# Side-chain replacements in a minibinder against a Caenorhabditis arrestin-like protein

The target is an arrestin-like N-terminal domain-containing protein from Caenorhabditis.

Target sequence: MVKPDVYIFFNKSHYYPGETVKGYVLVEFEKDTRAKSLKIGWGGLLSRRCGRGEVKTSINELPLKETAVWEAENNWNKIPAGEYEYPFRFKLASTAPPTFWTRPCDIQYQVIVKLEKPLWIFNTTHKKEFKVLKGLRLSVETDESETESERCPNAPPRYDEIDGCSVREPLPPNYEP

Starting binder sequence: NSRRERLLRWIRFFREELEMVEELIEDIRSKGDPDEDDEREIRMLRRMYRIFMRMYRMLVRMLRQ

Here is the predicted structure of the unmutated complex.
Amino acid sequence: MVKPDVYIFFNKSHYYPGETVKGYVLVEFEKDTRAKSLKIGWGGLLSRRCGRGEVKTSINELPLKETAVWEAENNWNKIPAGEYEYPFRFKLASTAPPTFWTRPCDIQYQVIVKLEKPLWIFNTTHKKEFKVLKGLRLSVETDESETESERCPNAPPRYDEIDGCSVREPLPPNYEP
Amino acid sequence: NSRRERLLRWIRFFREELEMVEELIEDIRSKGDPDEDDEREIRMLRRMYRIFMRMYRMLVRMLRQ
Repeated sequence: MVKPDVYIFFNKSHYYPGETVKGYVLVEFEKDTRAKSLKIGWGGLLSRRCGRGEVKTSINELPLKETAVWEAENNWNKIPAGEYEYPFRFKLASTAPPTFWTRPCDIQYQVIVKLEKPLWIFNTTHKKEFKVLKGLRLSVETDESETESERCPNAPPRYDEIDGCSVREPLPPNYEP
Repeated sequence: NSRRERLLRWIRFFREELEMVEELIEDIRSKGDPDEDDEREIRMLRRMYRIFMRMYRMLVRMLRQ
């Protein structure tokens, strides 16, 4: 079976908390393809390192959500070869923390596209990260050299001026049972 | 018994996958004159059927224990 080409495009290079993230997904099928559903998910992930382990948890303000763009009524739809565009939009919580790299926490945001096939083994997942920046409040009383690392290094996620140059690959989803 | 419930869930999963394999093979054959790509796909599907059937039978045996 031929794997389709899936591309994720955002309307902006970065976003702020409270903003609506918009974009579209382009799916290219080289051949007529049988598929059960196309789902678009989005959310934030907090990763923490504890000893040798890494724990990843959905951010409460922006939990990972999936929405079906379409689902087959029965076993599958037969989709003609071609290109298909699917717009998406979702609103970031006004309390969403910015994209962020610090010890022990990383915060990343992503859009996930899942194409479900008649047989589970052929399901595909495609992901693209997007950036959420710190708010535009002017820091008249706050120096740019002043970091907040010593205030709460281990309790809540830190908001940092350092934009996430994320090398982290797709994060585990929420807990399964 | 949560072990039993998990086993039944997996058994249902593989039974449904087996049924889907049969439907895919029938759909490909319904075209009439299958080409080489169709025949290759049918061979792959038959191999997958055997694997899924083995998993299904193993799970059924585990449920009986």

All structures and binding outcomes described here are computed predictions, and none comes from an experiment.

(1) Met20→Ile + Leu24→Val is predicted to impair binding relative to the starting design, which remains the parent. Both residues lie on the binder's first helix against the target's Trp76, Pro118 and Leu119, and Met20 also reaches target Asn75. The shorter, β-branched side chains may cover this largely nonpolar patch less well, but the variant cannot be placed reliably on the target.

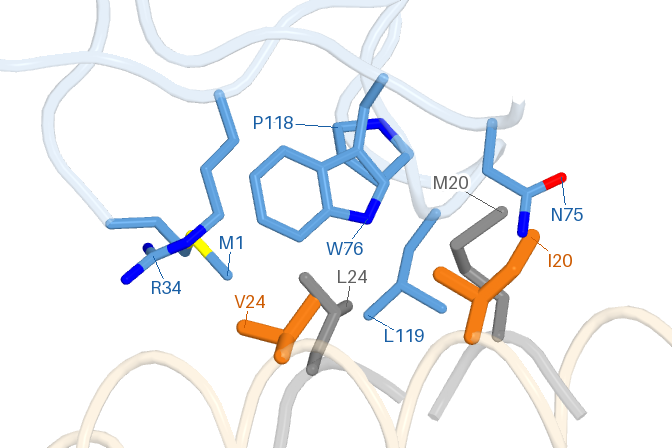
Met20→Ile + Leu24→Val near target Trp76, Pro118 and Leu119, with old side chains in gray, new ones in orange and target residues in blue. Only one of the repeated predictions is pictured each time, with dashes for its possible hydrogen bonds; a bond that most other predictions lack is treated as absent in the text.

(2) Val21→Trp + Glu41→Tyr is predicted to impair binding severely. In the parent, Val21 touches target Leu119, and Glu41, on the second helix, forms a salt bridge with target Arg34. No dependable complex emerges. Crowding by the indole and loss of the charge pair are both plausible causes.

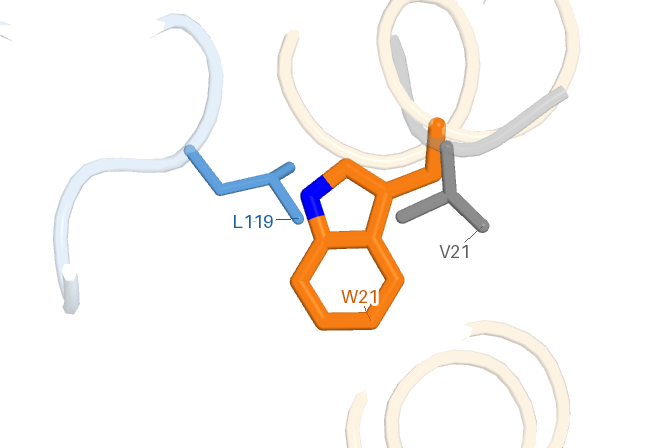
Val21→Trp beside target Leu119, overlaid on the parent's pose.

(3) With Glu17→Ala + Glu41→Ala, predicted binding is greatly impaired and the binding mode is uncertain. Glu17 rests against target Leu119 and hydrogen-bonds to the backbone of target Trp120. Alanine's methyl group can supply neither that bond nor the salt bridge from position 41, so the variant probably lacks polar anchors on both helices.

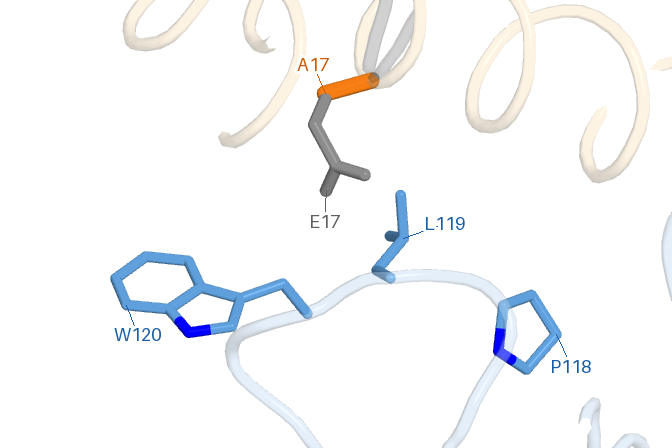
Glu17→Ala near target Pro118, Leu119 and Trp120, overlaid on the parent's pose.

(4) Glu17→Asp + Leu24→Phe is also predicted to impair binding sharply, leaving no credible placement. Aspartate keeps the charge but is one methylene shorter and may fall short of the target's Trp120 backbone. The rigid phenyl ring may fit poorly where leucine meets target Trp76, Pro118 and Leu119.

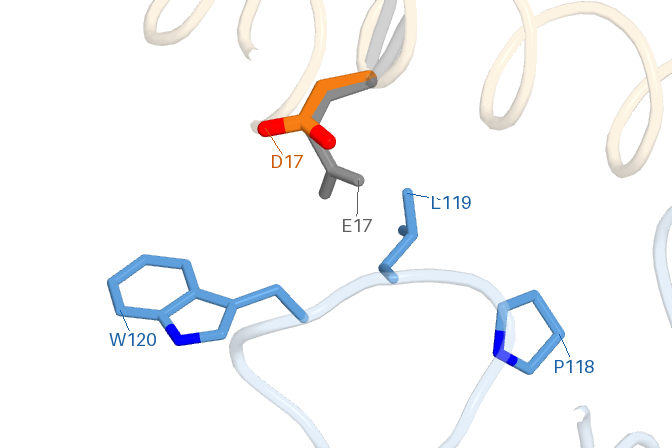
Glu17→Asp near target Pro118, Leu119 and Trp120, overlaid on the parent's pose.

(5) Phe13→Met + Leu45→Gln brings a large predicted impairment. Phe13 lies against target Trp120, whereas Leu45 only grazes target Leu119. The variant's position is unresolved, but it gives up an aromatic pairing and puts an amide near a hydrophobic surface, either of which could be costly.

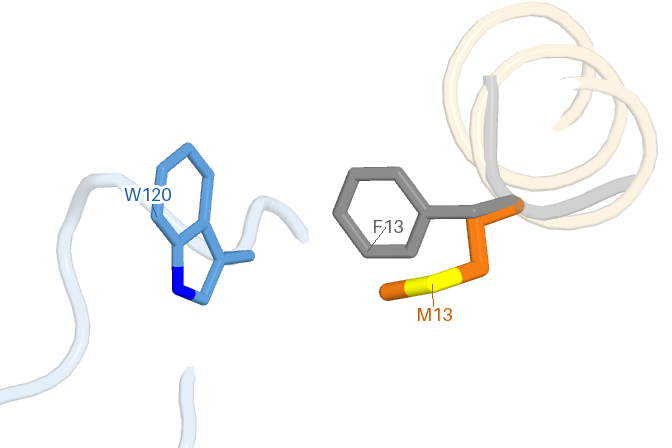
Phe13→Met beside target Trp120, overlaid on the parent's pose.

(6) For Met20→Glu + Glu41→Tyr, binding is predicted to be strongly impaired, with no trustworthy model of the complex. A carboxylate at position 20 would be expensive to bury against target Trp76, Pro118 and Leu119. The salt bridge to target Arg34 is removed too, so the two effects cannot be separated.

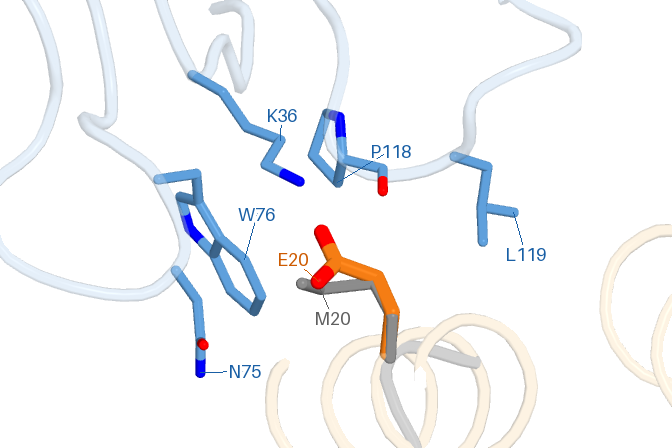
Met20→Glu near target Asn75, Trp76, Pro118 and Leu119, overlaid on the parent's pose.

(7) Glu17→Lys + Asp27→Ile is predicted to impair binding substantially. The parent's Asp27 pairs with target Arg34 and touches target Trp76. Isoleucine cannot make that ion pair, and lysine reverses the charge beside the target's Trp120 backbone. Losing both acids may suit a site bearing basic residues poorly, although the new contacts cannot be assigned.

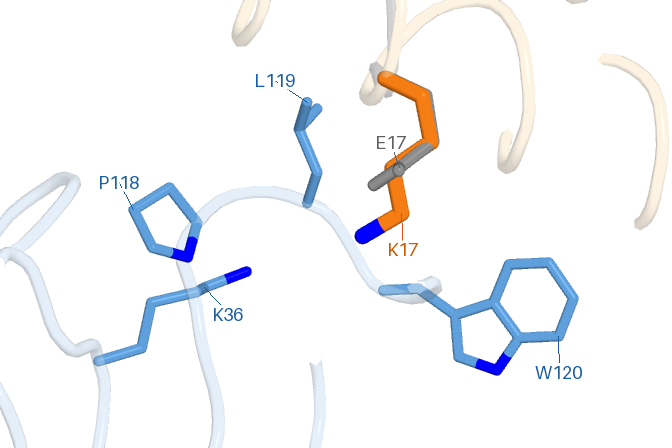
Glu17→Lys near target Lys36, Leu119 and Trp120, overlaid on the parent's pose.

(8) Glu23→Ala + Leu24→Gln + Phe52→Tyr greatly impairs predicted binding and yields no well-defined complex. Glu23 hydrogen-bonds to target Asn75 and touches Trp76, while Phe52 only brushes target Leu119. A polar glutamine in Leu24's hydrophobic surroundings is a reasonable suspect, but it is not tested alone.

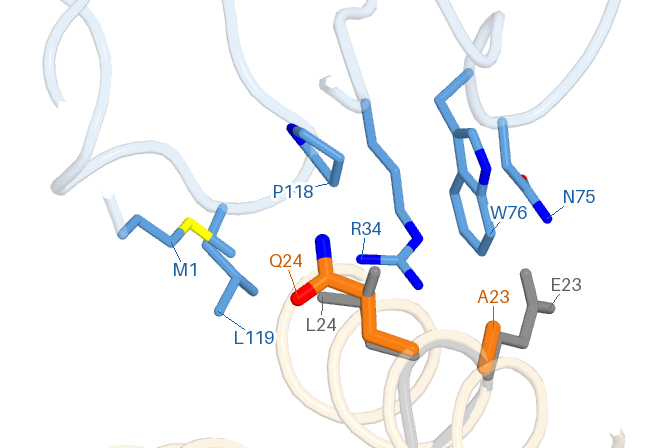
Leu24→Gln + Glu23→Ala near target Asn75, Trp76, Pro118 and Leu119, overlaid on the parent's pose.

(9) Met20→Leu + Asp37→Tyr is predicted to impair binding heavily, and the starting design is still the parent. Tyrosine removes the salt bridge from Asp37 to the target's Lys31. Leucine is hydrophobic but may not follow the surface from target Asn75 to Leu119 as flexible methionine does. The modelled placement is too uncertain to distinguish these explanations.

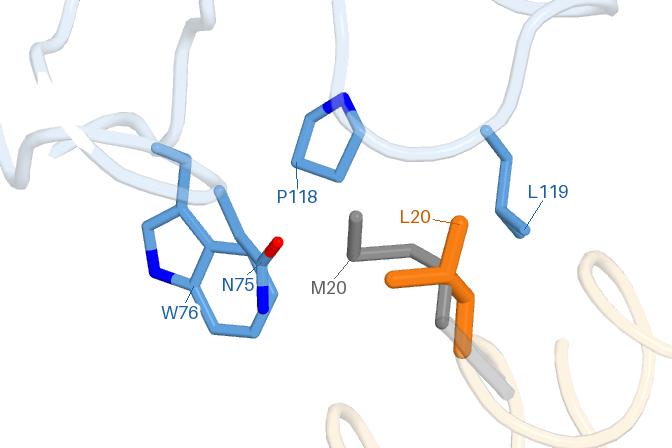
Met20→Leu near target Asn75, Trp76, Pro118 and Leu119.

(10) Glu17→Gln + Val21→Ala + Leu24→Val is predicted to improve binding, and this variant becomes the parent. Gln17 keeps the hydrogen bond to the target's Trp120 backbone and now leans on Trp120 instead of Leu119. Ala21 still touches target Leu119, while Val24 retains Trp76 and Pro118 and trades Leu119 for Arg34. On the second helix, Leu45 now engages target Leu119, and Met48 and Phe52 reach Ile121. Smaller side chains on the first helix may let the second settle closer. Val24 also appears in variant 1, so its effect may depend on context, or Ile20 may explain that earlier loss.

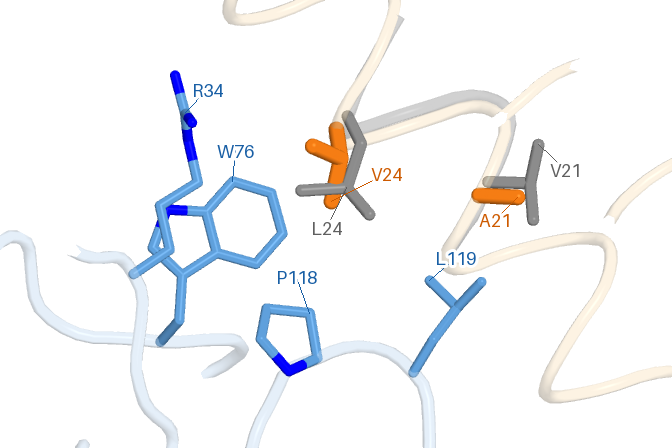
Leu24→Val + Val21→Ala near target Arg34, Trp76, Pro118 and Leu119.

(11) Phe14→Met + Leu45→Ile further improves predicted binding and is carried forward. Neither residue at position 14 makes a persistent target contact. Ile45 keeps target Leu119 and adds Phe122, suggesting that its branching fits this hydrophobic surface well. Gln17 also regains target Leu119, and the binder's Asp35 pairs with target Lys31, so the gain cannot be assigned to one replacement.

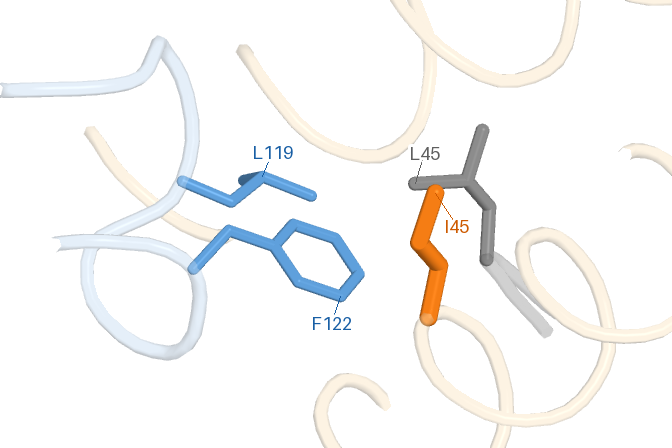
Leu45→Ile beside target Leu119 and Phe122.

(12) Ala21→Lys + Arg40→Leu is predicted to impair binding severely, and the parent is kept. Ala21 sits against target Leu119, whereas Arg40 only skims target Met1. No reliable pose results. Together with Trp21 in variant 2, this suggests that position 21 has little room for a large side chain.

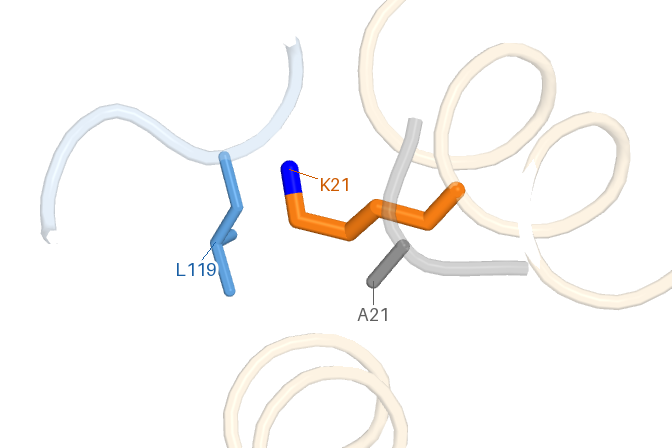
Ala21→Lys beside target Leu119.

(13) Glu23→Leu + Met48→Ala is predicted to improve binding and supplies the next parent. Leu23 gives up the hydrogen bond to target Asn75 but keeps Trp76, whose indole suits a nonpolar neighbor. Ala48 touches target Phe122 in place of Leu119 and Ile121. Met14 now reaches target Trp120, and Phe52 gains Leu119, perhaps because removing bulk lets the helices reseat. The contacts that Gln17, Asp35 and Ile45 gained in variant 11 disappear, so they seem dispensable.

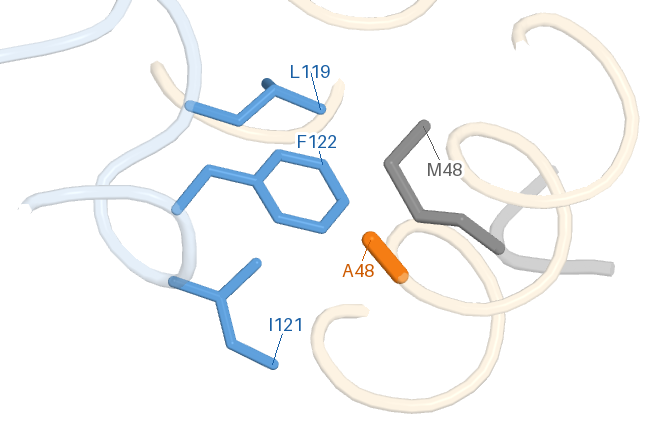
Met48→Ala near target Leu119, Ile121 and Phe122.

(14) Phe13→Trp + Leu23→Val + Arg40→Lys impairs predicted binding and is not retained. Trp13 and Val23 keep their respective target partners, Trp120 and Trp76, and Lys40 remains marginal to target Met1. However, Met14 and Gln17 no longer lie against Trp120, and Asp37 loses its salt bridge to target Lys31. The larger ring at position 13 may displace its neighbors, though any of the replacements could contribute.

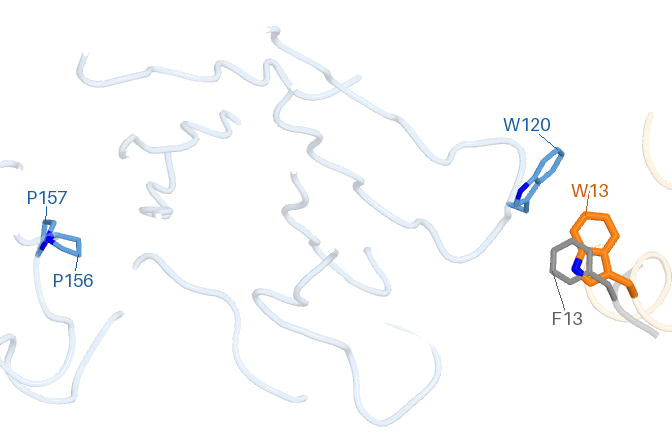
Phe13→Trp near target Trp120, Pro156 and Pro157.

(15) Met44→Asn + Phe52→Tyr leaves predicted binding essentially unchanged, and the parent stays. Asn44 largely withdraws from target Met1 and Phe122, and Glu41 also loses Met1. Tyr52 keeps target Leu119 and Ile121 and hydrogen-bonds to the backbone of Trp120 and Ile121, while Gln17 regains Leu119. The new polar bonds may offset the lost hydrophobic contact.

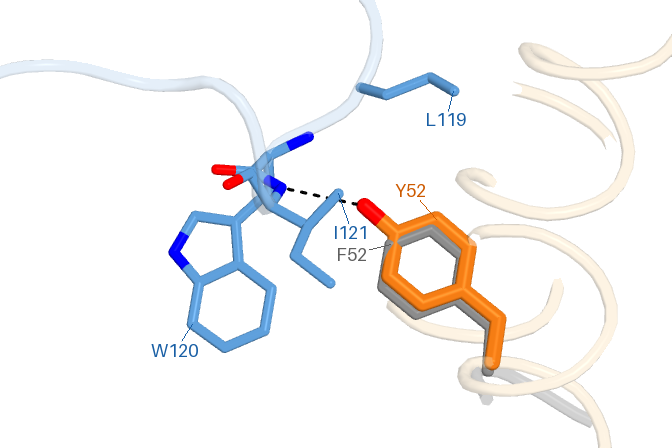
Phe52→Tyr near target Leu119, Trp120 and Ile121.

(16) Met20→Thr + Asp35→Ser + Phe52→Arg is predicted to impair binding greatly and is set aside. Thr20 retains target Pro118 and Leu119 but no longer reaches Asn75 or Trp76. Arg52 keeps target Trp120 and Ile121 but loses Leu119, bringing a charge to a nonpolar surface. Loop position 35 has no stable contact before or after. Although Gln17 regains Leu119, Val24 loses target Arg34 and Asp37 loses target Lys31, consistent with a general loosening of the interface.

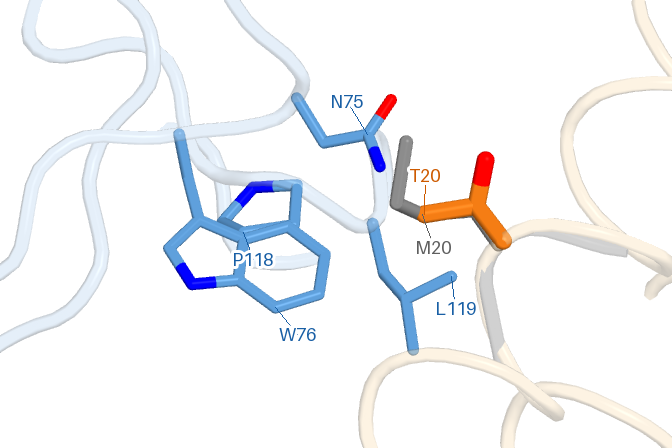
Met20→Thr near target Asn75, Trp76, Pro118 and Leu119.

(17) With Ala48→Asn + Met55→Ala, binding is predicted to be impaired, so neither replacement is kept. Asn48 touches target Ile121 instead of Phe122, and Ala55 loses methionine's faint contact with target Trp120. The arrangement partly reverts to that of variant 11: Gln17, Asp35 and Ile45 recover their contacts, while Met14 loses Trp120 and Phe52 loses Leu119. A larger, polar residue at position 48 may hinder the fit that alanine allows.

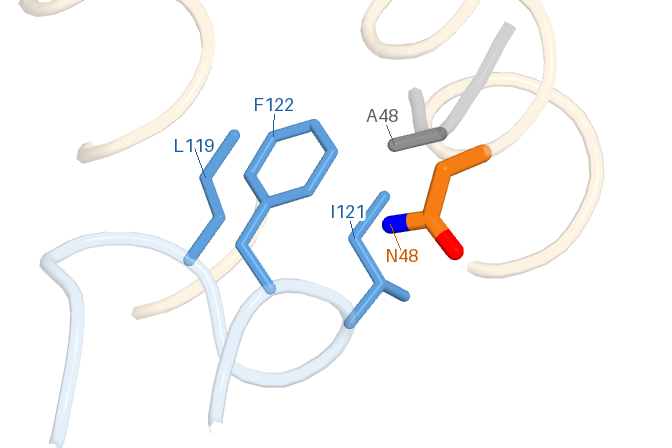
Ala48→Asn near target Leu119, Ile121 and Phe122.

The best design overall is variant 13, which carries Phe14→Met + Glu17→Gln + Val21→Ala + Glu23→Leu + Leu24→Val + Leu45→Ile + Met48→Ala. It is predicted to bind far better than the starting design, and its interface is modelled with confidence.

Final binder sequence: NSRRERLLRWIRFMREQLEMAELVIEDIRSKGDPDEDDEREIRMIRRAYRIFMRMYRMLVRMLRQ

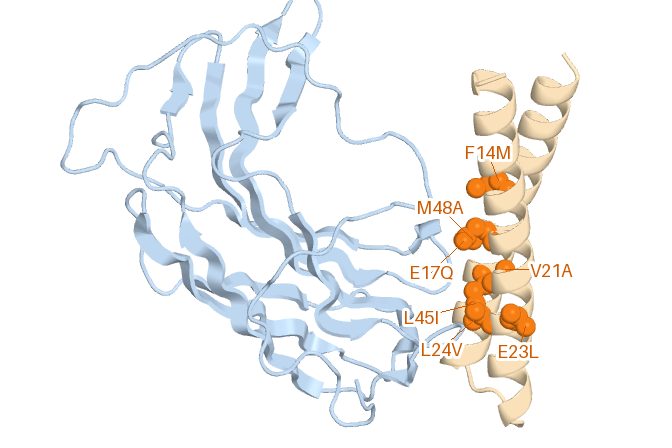
The final complex, with the target in pale blue, the binder in pale orange and side chains that differ from the start as orange spheres.

The predictions favor a binder that surrounds the target's hydrophobic stretch from Pro118 to Phe122 and covers neighboring Trp76. On the binder's first helix, Phe13 and Met14 meet Trp120, and Gln17 has the length and polarity to hydrogen-bond to its backbone. Flexible Met20 spans Asn75, Trp76, Pro118 and Leu119, supported by nonpolar Leu23 and Val24 at Trp76 and a small Ala21 at Leu119. On the second helix, Met44 and a small Ala48 meet Phe122, Ile45 meets Leu119, and an aromatic residue at position 52 covers Leu119 to Ile121. Around this core, the favored residues are acids: Asp27 for target Arg34 and Lys78, Glu41 for Arg34, and Asp37 for target Lys31.

The predictions disfavor replacing Met20 or those acids, enlarging position 13 or 21, shortening position 17 or making it basic, and placing phenylalanine or glutamine at 24, asparagine at 48 or arginine at 52. Because every variant combines replacements, these preferences are inferred from combinations and are not established for any single residue.